The target was a bacterial dimethylsulfoniopropionate lyase family protein.

Target sequence: MKKDIKYSVEVKDGYAFKGVGGLVIRTIHPEVNGSDQLGMGVVYMYPGEELPPHSHFNEEAYFILSGEGYMTVDDEEIELKKNLSVYMPAESVHYTKNTGNEPLIFICALSPAPIAK

Starting nanobody, numbered sequentially along the chain: QVKLQESGGGLVQPGGSLRLSCASSVPLTDFFVVGWYRQAPGKQRELVAGITINGFIRYADSVKGRFTISRDDAKNTVFLQMNSLTTEDTAVYYCNAANTYEFYTERYWGQGTQVTVSS

The predicted pose of the binder on its target:
Amino acid sequence: MKKDIKYSVEVKDGYAFKGVGGLVIRTIHPEVNGSDQLGMGVVYMYPGEELPPHSHFNEEAYFILSGEGYMTVDDEEIELKKNLSVYMPAESVHYTKNTGNEPLIFICALSPAPIAK
Amino acid sequence: QVKLQESGGGLVQPGGSLRLSCASSVPLTDFFVVGWYRQAPGKQRELVAGITINGFIRYADSVKGRFTISRDDAKNTVFLQMNSLTTEDTAVYYCNAANTYEFYTERYWGQGTQVTVSS
Repeated sequence: MKKDIKYSVEVKDGYAFKGVGGLVIRTIHPEVNGSDQLGMGVVYMYPGEELPPHSHFNEEAYFILSGEGYMTVDDEEIELKKNLSVYMPAESVHYTKNTGNEPLIFICALSPAPIAK
Repeated sequence: QVKLQESGGGLVQPGGSLRLSCASSVPLTDFFVVGWYRQAPGKQRELVAGITINGFIRYADSVKGRFTISRDDAKNTVFLQMNSLTTEDTAVYYCNAANTYEFYTERYWGQGTQVTVSS
């Protein structure tokens, strides 16, 4: 059957949910816009929030839109700042914390897209 | 209760072949990805191969061209065909099933099966 594809999605029309350490708004996902393998959304982490260390099959990237934070990717320590891209290879262990006084806001992309549930 | 049971490990000479199987107590379609990890003595566990519910496949660079992952959803079984084995492939091989979310991953592991490549 032909899949209904939305070629553009505004953040207000994305699928929003509160996860560990932040608010996630999925805009590109098989269950949101009809993408095949690609997942992308916007993450909002409030001051002091953190994403505990974890790893997964998917490769992942962040692009920092605003705010300040701290990450580790395996043994690499990274200060987060506006316009920084961060790449997490498949199976890398990564950790993220908002270290500033404003929301840390970033694009989160995964390939393949995360599970719909 | 999710249970994964590996079989097919053993002793094989360099250049030989083995086929690993992992039987799942639940449908494989309950998981986003299923696959194989291995751990050699004194080393960290590493991904060998994974296959998603939609058929996306990833291999470790060290096994590309030699190993083939496949799944049979009707039999709830995932397979790893290992050809052209070398002593560097000696490890315990673990079946893994996982559901990946943006912030965490749910994982299920088998007990492991030993593969030993030796003359």

All structures and binding effects here, however plausible, were predicted rather than measured.

The first variant, V33A in the binder's CDR1, was predicted to destabilize the complex relative to the starting design. Val33 had rested against target Phe57, and alanine probably offered that ring too little hydrophobic surface. The variant could not be placed reliably on the target, so its contacts were unknown. The starting design remained the current lead.

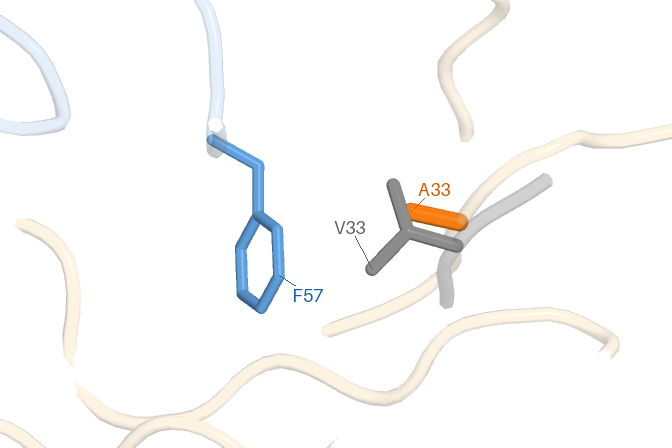
V33A beside target Phe57, with the old side chain in gray, the new one in orange and target residues in blue. Dashes in these pictures mark polar contacts in a single prediction; the text counts only contacts that most of the models share.

G50R, in CDR2, was predicted to destabilize the complex severely. Gly50 had only grazed target Phe57, and no trustworthy binding arrangement emerged with arginine. A long, charged side chain may not have fitted where there had been none. The swap was dropped.

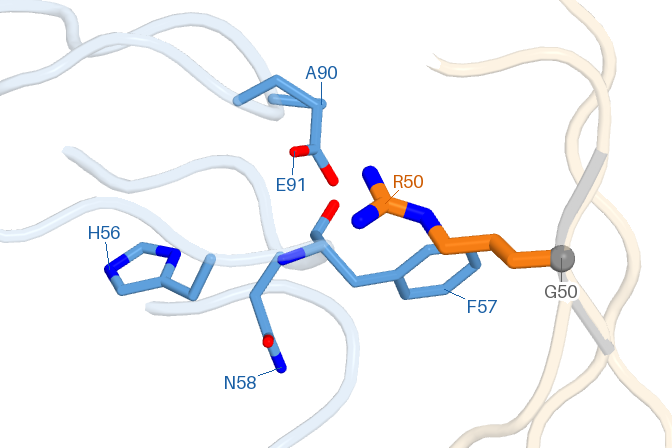
G50R laid onto the earlier design's pose, with target His56, Phe57, Asn58, Ala90 and Glu91.

With E102D in CDR3, predicted stability was essentially unchanged. Glu102 had formed a salt bridge with target Arg26 and lain against Val24, Arg26 and Pro114. The shorter aspartate kept the bridge and leaned on target Phe17 instead, while binder Phe56 picked up contact with target Gln37. Either acid apparently served about equally well, and the current lead kept its glutamate.

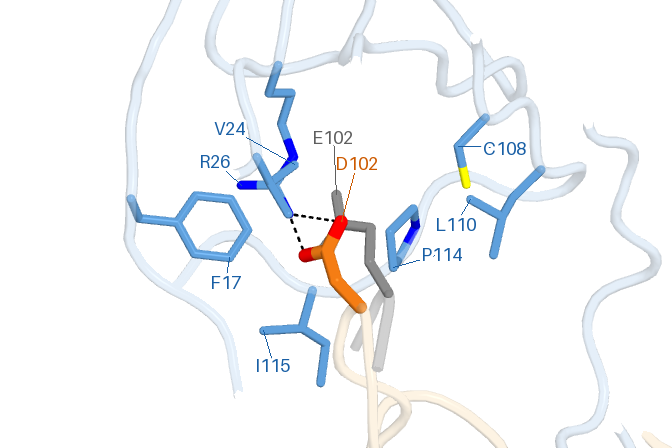
E102D among target Phe17, Val24, Arg26 and Pro114.

F32W+G50L was predicted to destabilize the complex strongly and was discarded. Phe32, in CDR1, had nestled against target Asn58, Pro112 and Ile115, and binder Gly50 had sat at the edge of target Phe57. Both swaps added bulk, so crowding was plausible, but the variant's placement was uncertain and neither swap could be singled out.

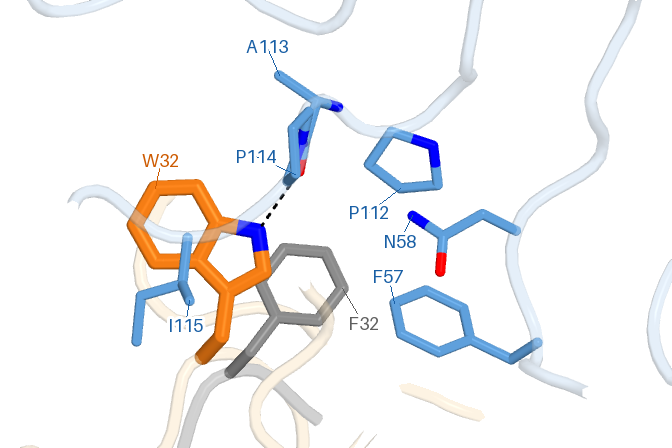
F32W with target Asn58, Pro112, Ala113, Pro114 and Ile115.

A large destabilization was also predicted for V33I+F56T, which was not kept. Binder Val33 and Phe56 had both touched target Phe57, with Phe56 reaching from CDR2 to target Pro112 as well. No dependable model of the new interface was obtained. Losing the aromatic ring could have removed useful packing, though the larger isoleucine might also have interfered.

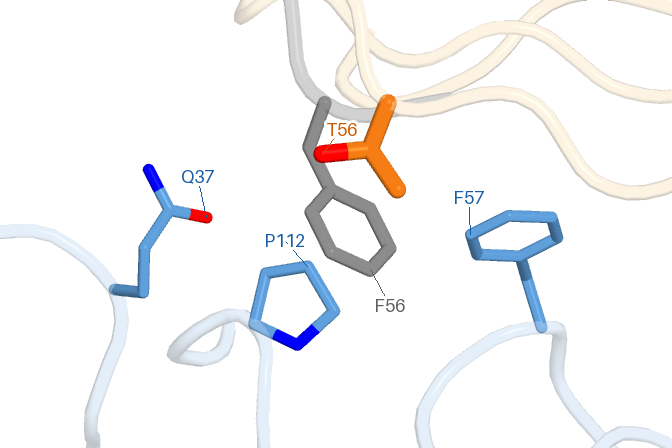
F56T near target Gln37, Phe57 and Pro112.

N54R+E102T was predicted to stabilize the complex and became the current lead. In CDR2, Asn54 had merely brushed target Gln37, whereas the longer arginine lay against Pro30 and hydrogen-bonded to the backbone of Ala113. Binder Thr102 replaced the salt bridge to target Arg26 with a hydrogen bond, touched Phe17 and Val24, and bonded to the backbone of Lys117. Binder Thr100 lost its packing against target Asn58. Arginine's reach and threonine's mix of polar and nonpolar surface could each have helped, but their effects were not separated.

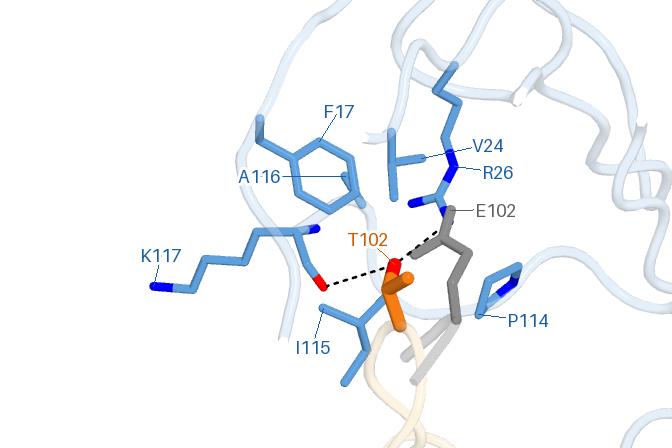
E102T with target Phe17, Val24, Arg26, Pro114 and Lys117.

Adding F32Y was predicted to stabilize the complex further. In the current lead, Phe32 had contacted target Asn58 and the stretch from Pro112 to Ile115. Tyrosine stayed against Ala113, Pro114 and Ile115 and added hydrogen bonds to Asn58 and the Ala113 backbone, suggesting that this site suited a ring with a polar tip. Elsewhere, binder Arg54 gained a backbone hydrogen bond with target Gln37, and binder Arg58 a salt bridge with target Glu59. The swap was carried forward.

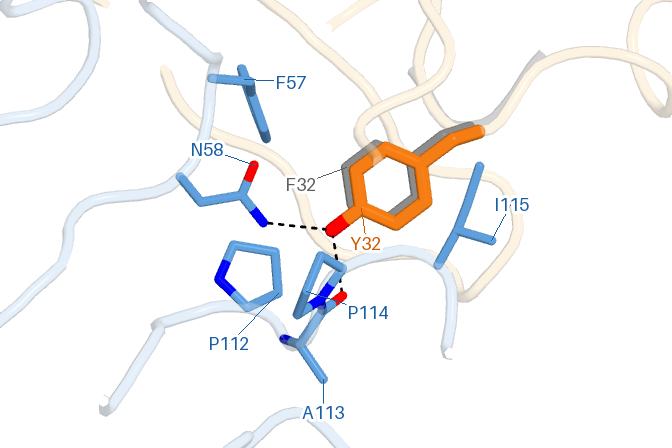
F32Y beside target Asn58 and the stretch from Pro112 to Ile115.

The CDR3 variant Y104V+T105N was predicted to destabilize the complex markedly and was set aside. Tyr104 had made only glancing contact with target His54, while Thr105 had hydrogen-bonded to the backbone of target Ser55. Neither replacement engaged the target consistently. The newly gained links to target Gln37 and Glu59 disappeared, as did a main-chain hydrogen bond between binder Thr100 and target Ile115. Such scattered losses suggested that one or both swaps had shifted how the binder sat.

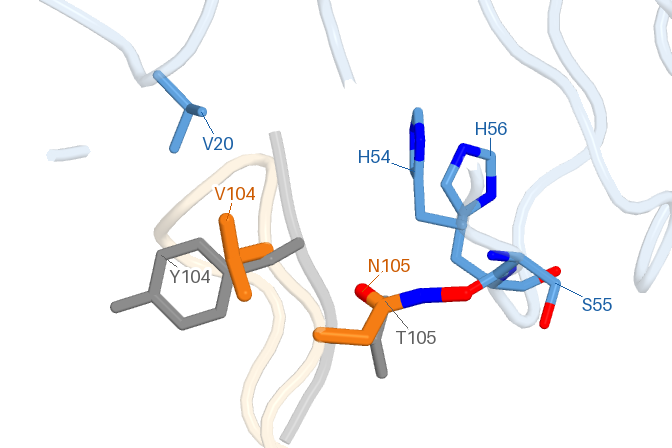
Y104V+T105N with target Val20, His54, Ser55 and His56.

For F56M+R107S, the prediction was a strongly destabilized complex. Methionine preserved contact with target Gln37 and Pro112 but not Phe57. In CDR3, Arg107 had hydrogen-bonded to target Ser55 and paired with the charge of Glu91, whereas the short serine found no lasting partner. Binder Arg54 also lost its bonds to target Gln37 and Ala113, and binder Arg58 its bridge to Glu59. Either swap could have been costly, and neither was retained.

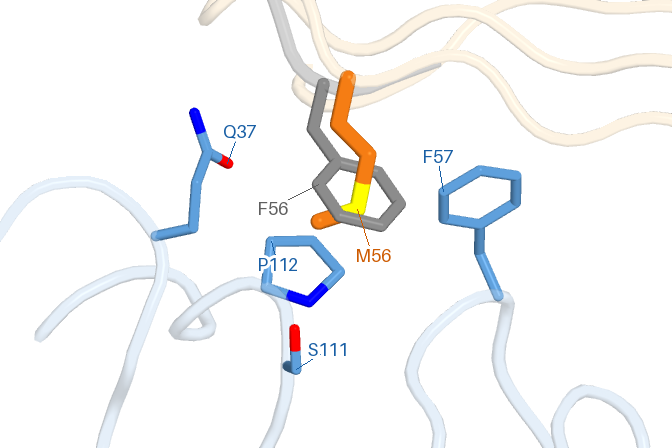
F56M near target Gln37, Phe57, Ser111 and Pro112.

F103Y, in CDR3, was predicted to stabilize the complex. Phe103 had sat among target Gly19, Val20, Val24 and Leu51. Tyrosine kept those neighbors, added Phe17 and Gly21, and hydrogen-bonded to the backbones of Gly19 and Gly22. Glycine-rich loops leave their main chain accessible, which probably let the hydroxyl find partners while the ring kept its hydrophobic contacts. This variant became the current lead.

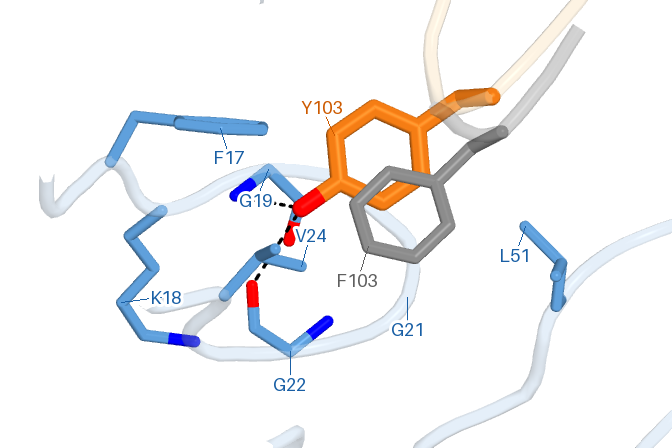
F103Y among target Phe17, Gly19, Gly21, Gly22, Val24 and Leu51.

T102I was predicted to destabilize the complex, so threonine stayed. In the current lead, Thr102 had touched target Phe17 and hydrogen-bonded to Arg26. Isoleucine contacted Phe17 and Val24 and made a backbone hydrogen bond with target His54, but had no hydroxyl for Arg26. The main-chain bond from binder Thr100 to target Ile115 also went. The new contacts apparently did not make up for these polar losses.

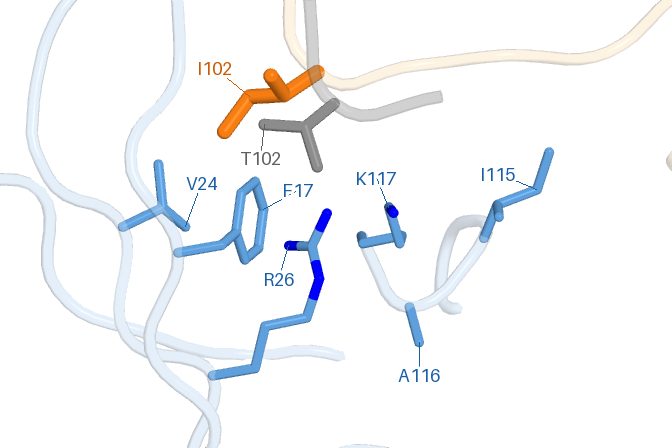
T102I with target Phe17, Val24, Arg26 and Ile115.

The R54Y swap was predicted to destabilize the complex greatly and was rejected. Arg54 had by now formed a salt bridge with target Glu31, alongside its contacts with Pro30, Gln37 and Ala113. Tyrosine lay against target His29 and Pro30 and hydrogen-bonded to Glu31, but gave up the charge pairing and the bonds to Gln37 and Ala113. In CDR3, Asn99 and Thr100 lost their contacts with target Ile115, and Arg107 its bond to the Ser55 backbone. Arginine's charge and flexible reach both seemed to matter.

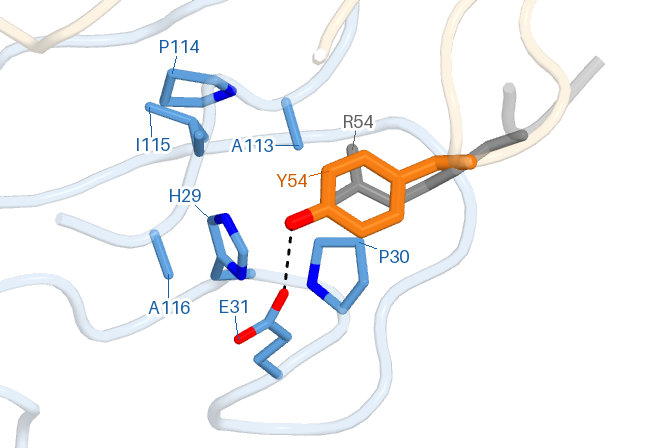
R54Y beside target His29, Pro30, Glu31 and Ala113.

Y32K brought a large predicted destabilization, and the current lead kept tyrosine. Of Tyr32's contacts with target Asn58, Ala113, Pro114 and Ile115, lysine retained only Ile115. Binder Arg54 traded target Pro30 and Gln37 for a salt bridge and hydrogen bond with Asp36, binder Phe56 left Gln37, and binder Thr100 gained a bond to Asn58. This rearrangement apparently could not replace a ring that both packed and hydrogen-bonded.

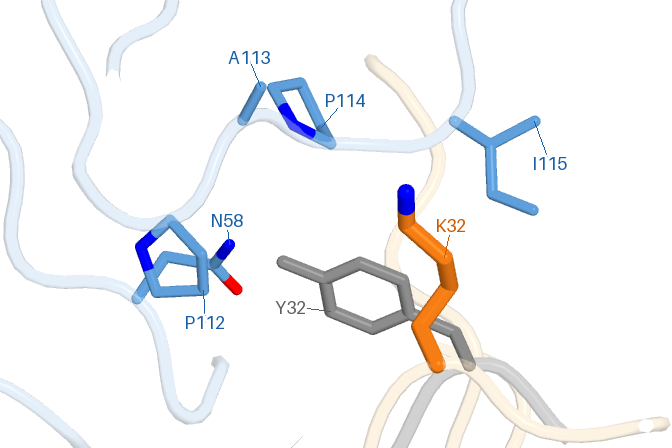
Y32K with target Asn58, Ala113, Pro114 and Ile115.

On its own, F56L was predicted to destabilize the complex sharply and was not adopted. Leucine touched the same target residues as phenylalanine, namely Gln37, Phe57 and Pro112, and binder Tyr32 even gained contact with Pro112. The contacts therefore did not explain the result. A flat aromatic face may simply have fitted this patch better than a branched chain.

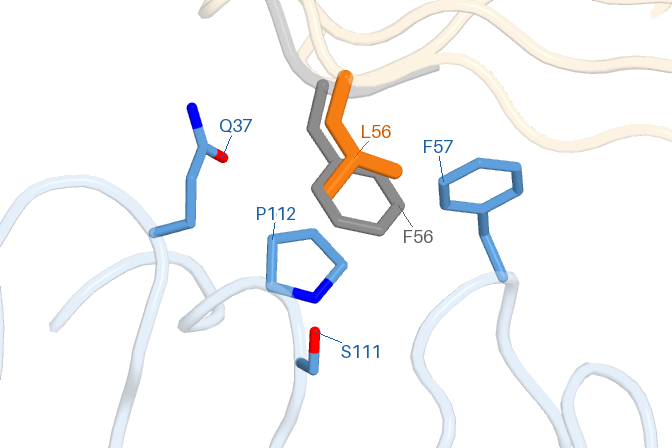
F56L near target Gln37, Phe57, Ser111 and Pro112.

T105K was predicted to destabilize the complex. Threonine's hydrogen bond to the backbone of target Ser55 vanished, and lysine only skimmed Ser55 and His56. Binder Tyr104 gained contact with target Val20, but binder Asn99 lost its contact with Ile115, and Thr100 its hold on His56 and Ile115. A short hydroxyl-bearing side chain seemed better matched to the nearby target backbone, and Thr105 was retained.

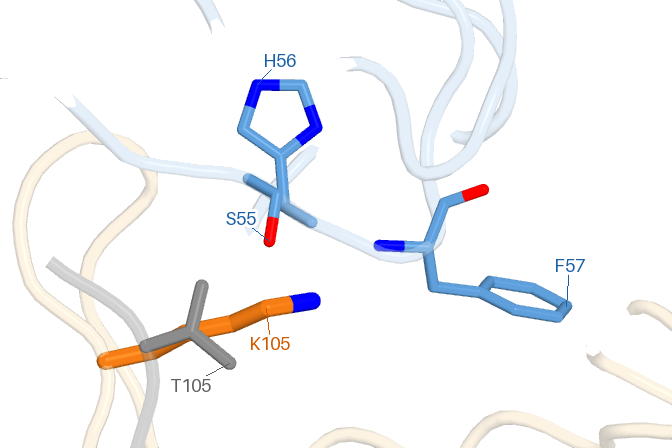
T105K beside target Ser55, His56 and Phe57.

Destabilization was the prediction for T102P, leaving the current lead as it was. Proline still touched target Phe17 but, like isoleucine, lacked threonine's hydrogen bond to Arg26. Binder Thr100 and Arg107 also lost their bonds to the backbones of target Ile115 and Ser55, respectively. Besides removing a polar group, proline may have constrained CDR3 unfavorably.

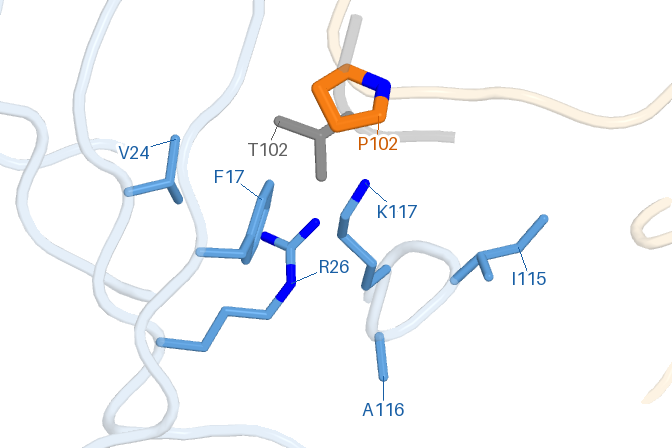
T102P with target Phe17, Val24, Arg26 and Ile115.

N99H, in CDR3, was predicted to destabilize the complex and was dropped. Asn99 had rested on target Ile115, whereas histidine made no persistent contact, and neighboring binder Thr100 lost its main-chain bond to Ile115. The bulkier ring may have nudged this part of the loop away from the target.

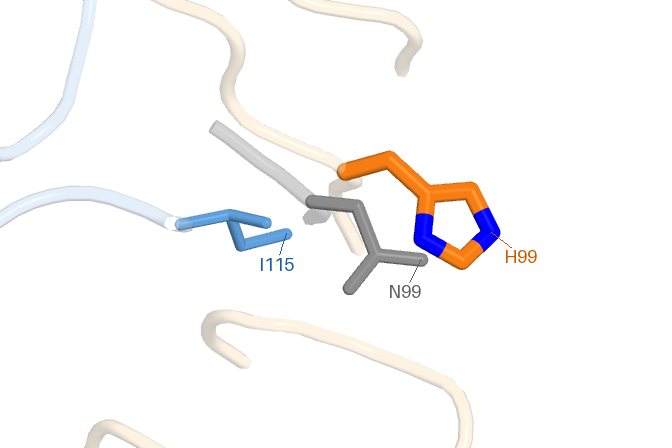
N99H next to target Ile115.

The best design overall carried F32Y+N54R+E102T+F103Y. Together these swaps were predicted to stabilize the complex greatly relative to the start, and the interface was modelled with confidence.

Final sequence: QVKLQESGGGLVQPGGSLRLSCASSVPLTDFYVVGWYRQAPGKQRELVAGITIRGFIRYADSVKGRFTISRDDAKNTVFLQMNSLTTEDTAVYYCNAANTYTYYTERYWGQGTQVTVSS

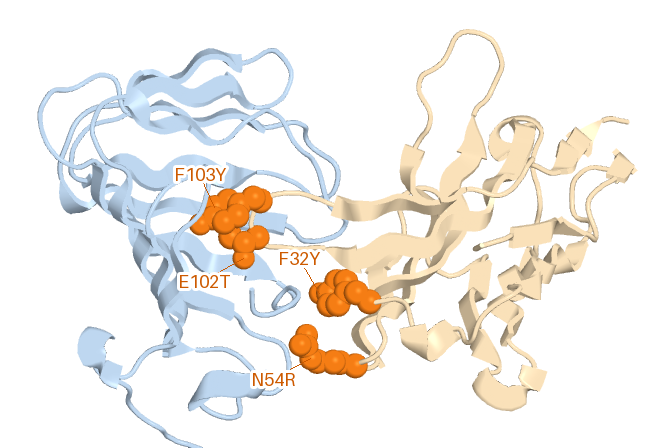
The whole final complex, with the target in pale blue, the binder in pale orange and the side chains changed by F32Y+N54R+E102T+F103Y as orange spheres.

Against this target, the predictions favored side chains that combined packing with polar bonds. The clearest cases were tyrosines at binder positions 32 and 103, each preferred over phenylalanine, the first engaging target Asn58 and Ala113 to Ile115, the second the loop from Gly19 to Gly22. Binder position 54 favored a long, positive arginine near target Glu31. Position 102 favored a polar partner for target Arg26: glutamate and aspartate were comparable, and threonine outperformed isoleucine and proline, though it was never compared with the acids in isolation.

Around target Phe57, the predictions favored an aromatic Phe56, a hydrophobic Val33 and probably a minimal Gly50 on the binder, with Leu47, Thr52 and Arg58 supplying further contacts that were never varied. In CDR3, they favored compact, polar Asn99 and Thr105 beside target Ile115 and Ser55. Binder Tyr37 and Arg107 engaged target Glu91, although their individual contributions were not established.

The predictions argued against losing the ring at binder position 32 or 56, shrinking Val33, putting tyrosine at 54 or a nonpolar residue at 102, and adding bulk at 50, 99 or 105. The main-chain bond between binder Thr100 and target Ile115 also looked worth preserving, since it vanished in many variants predicted to destabilize the complex.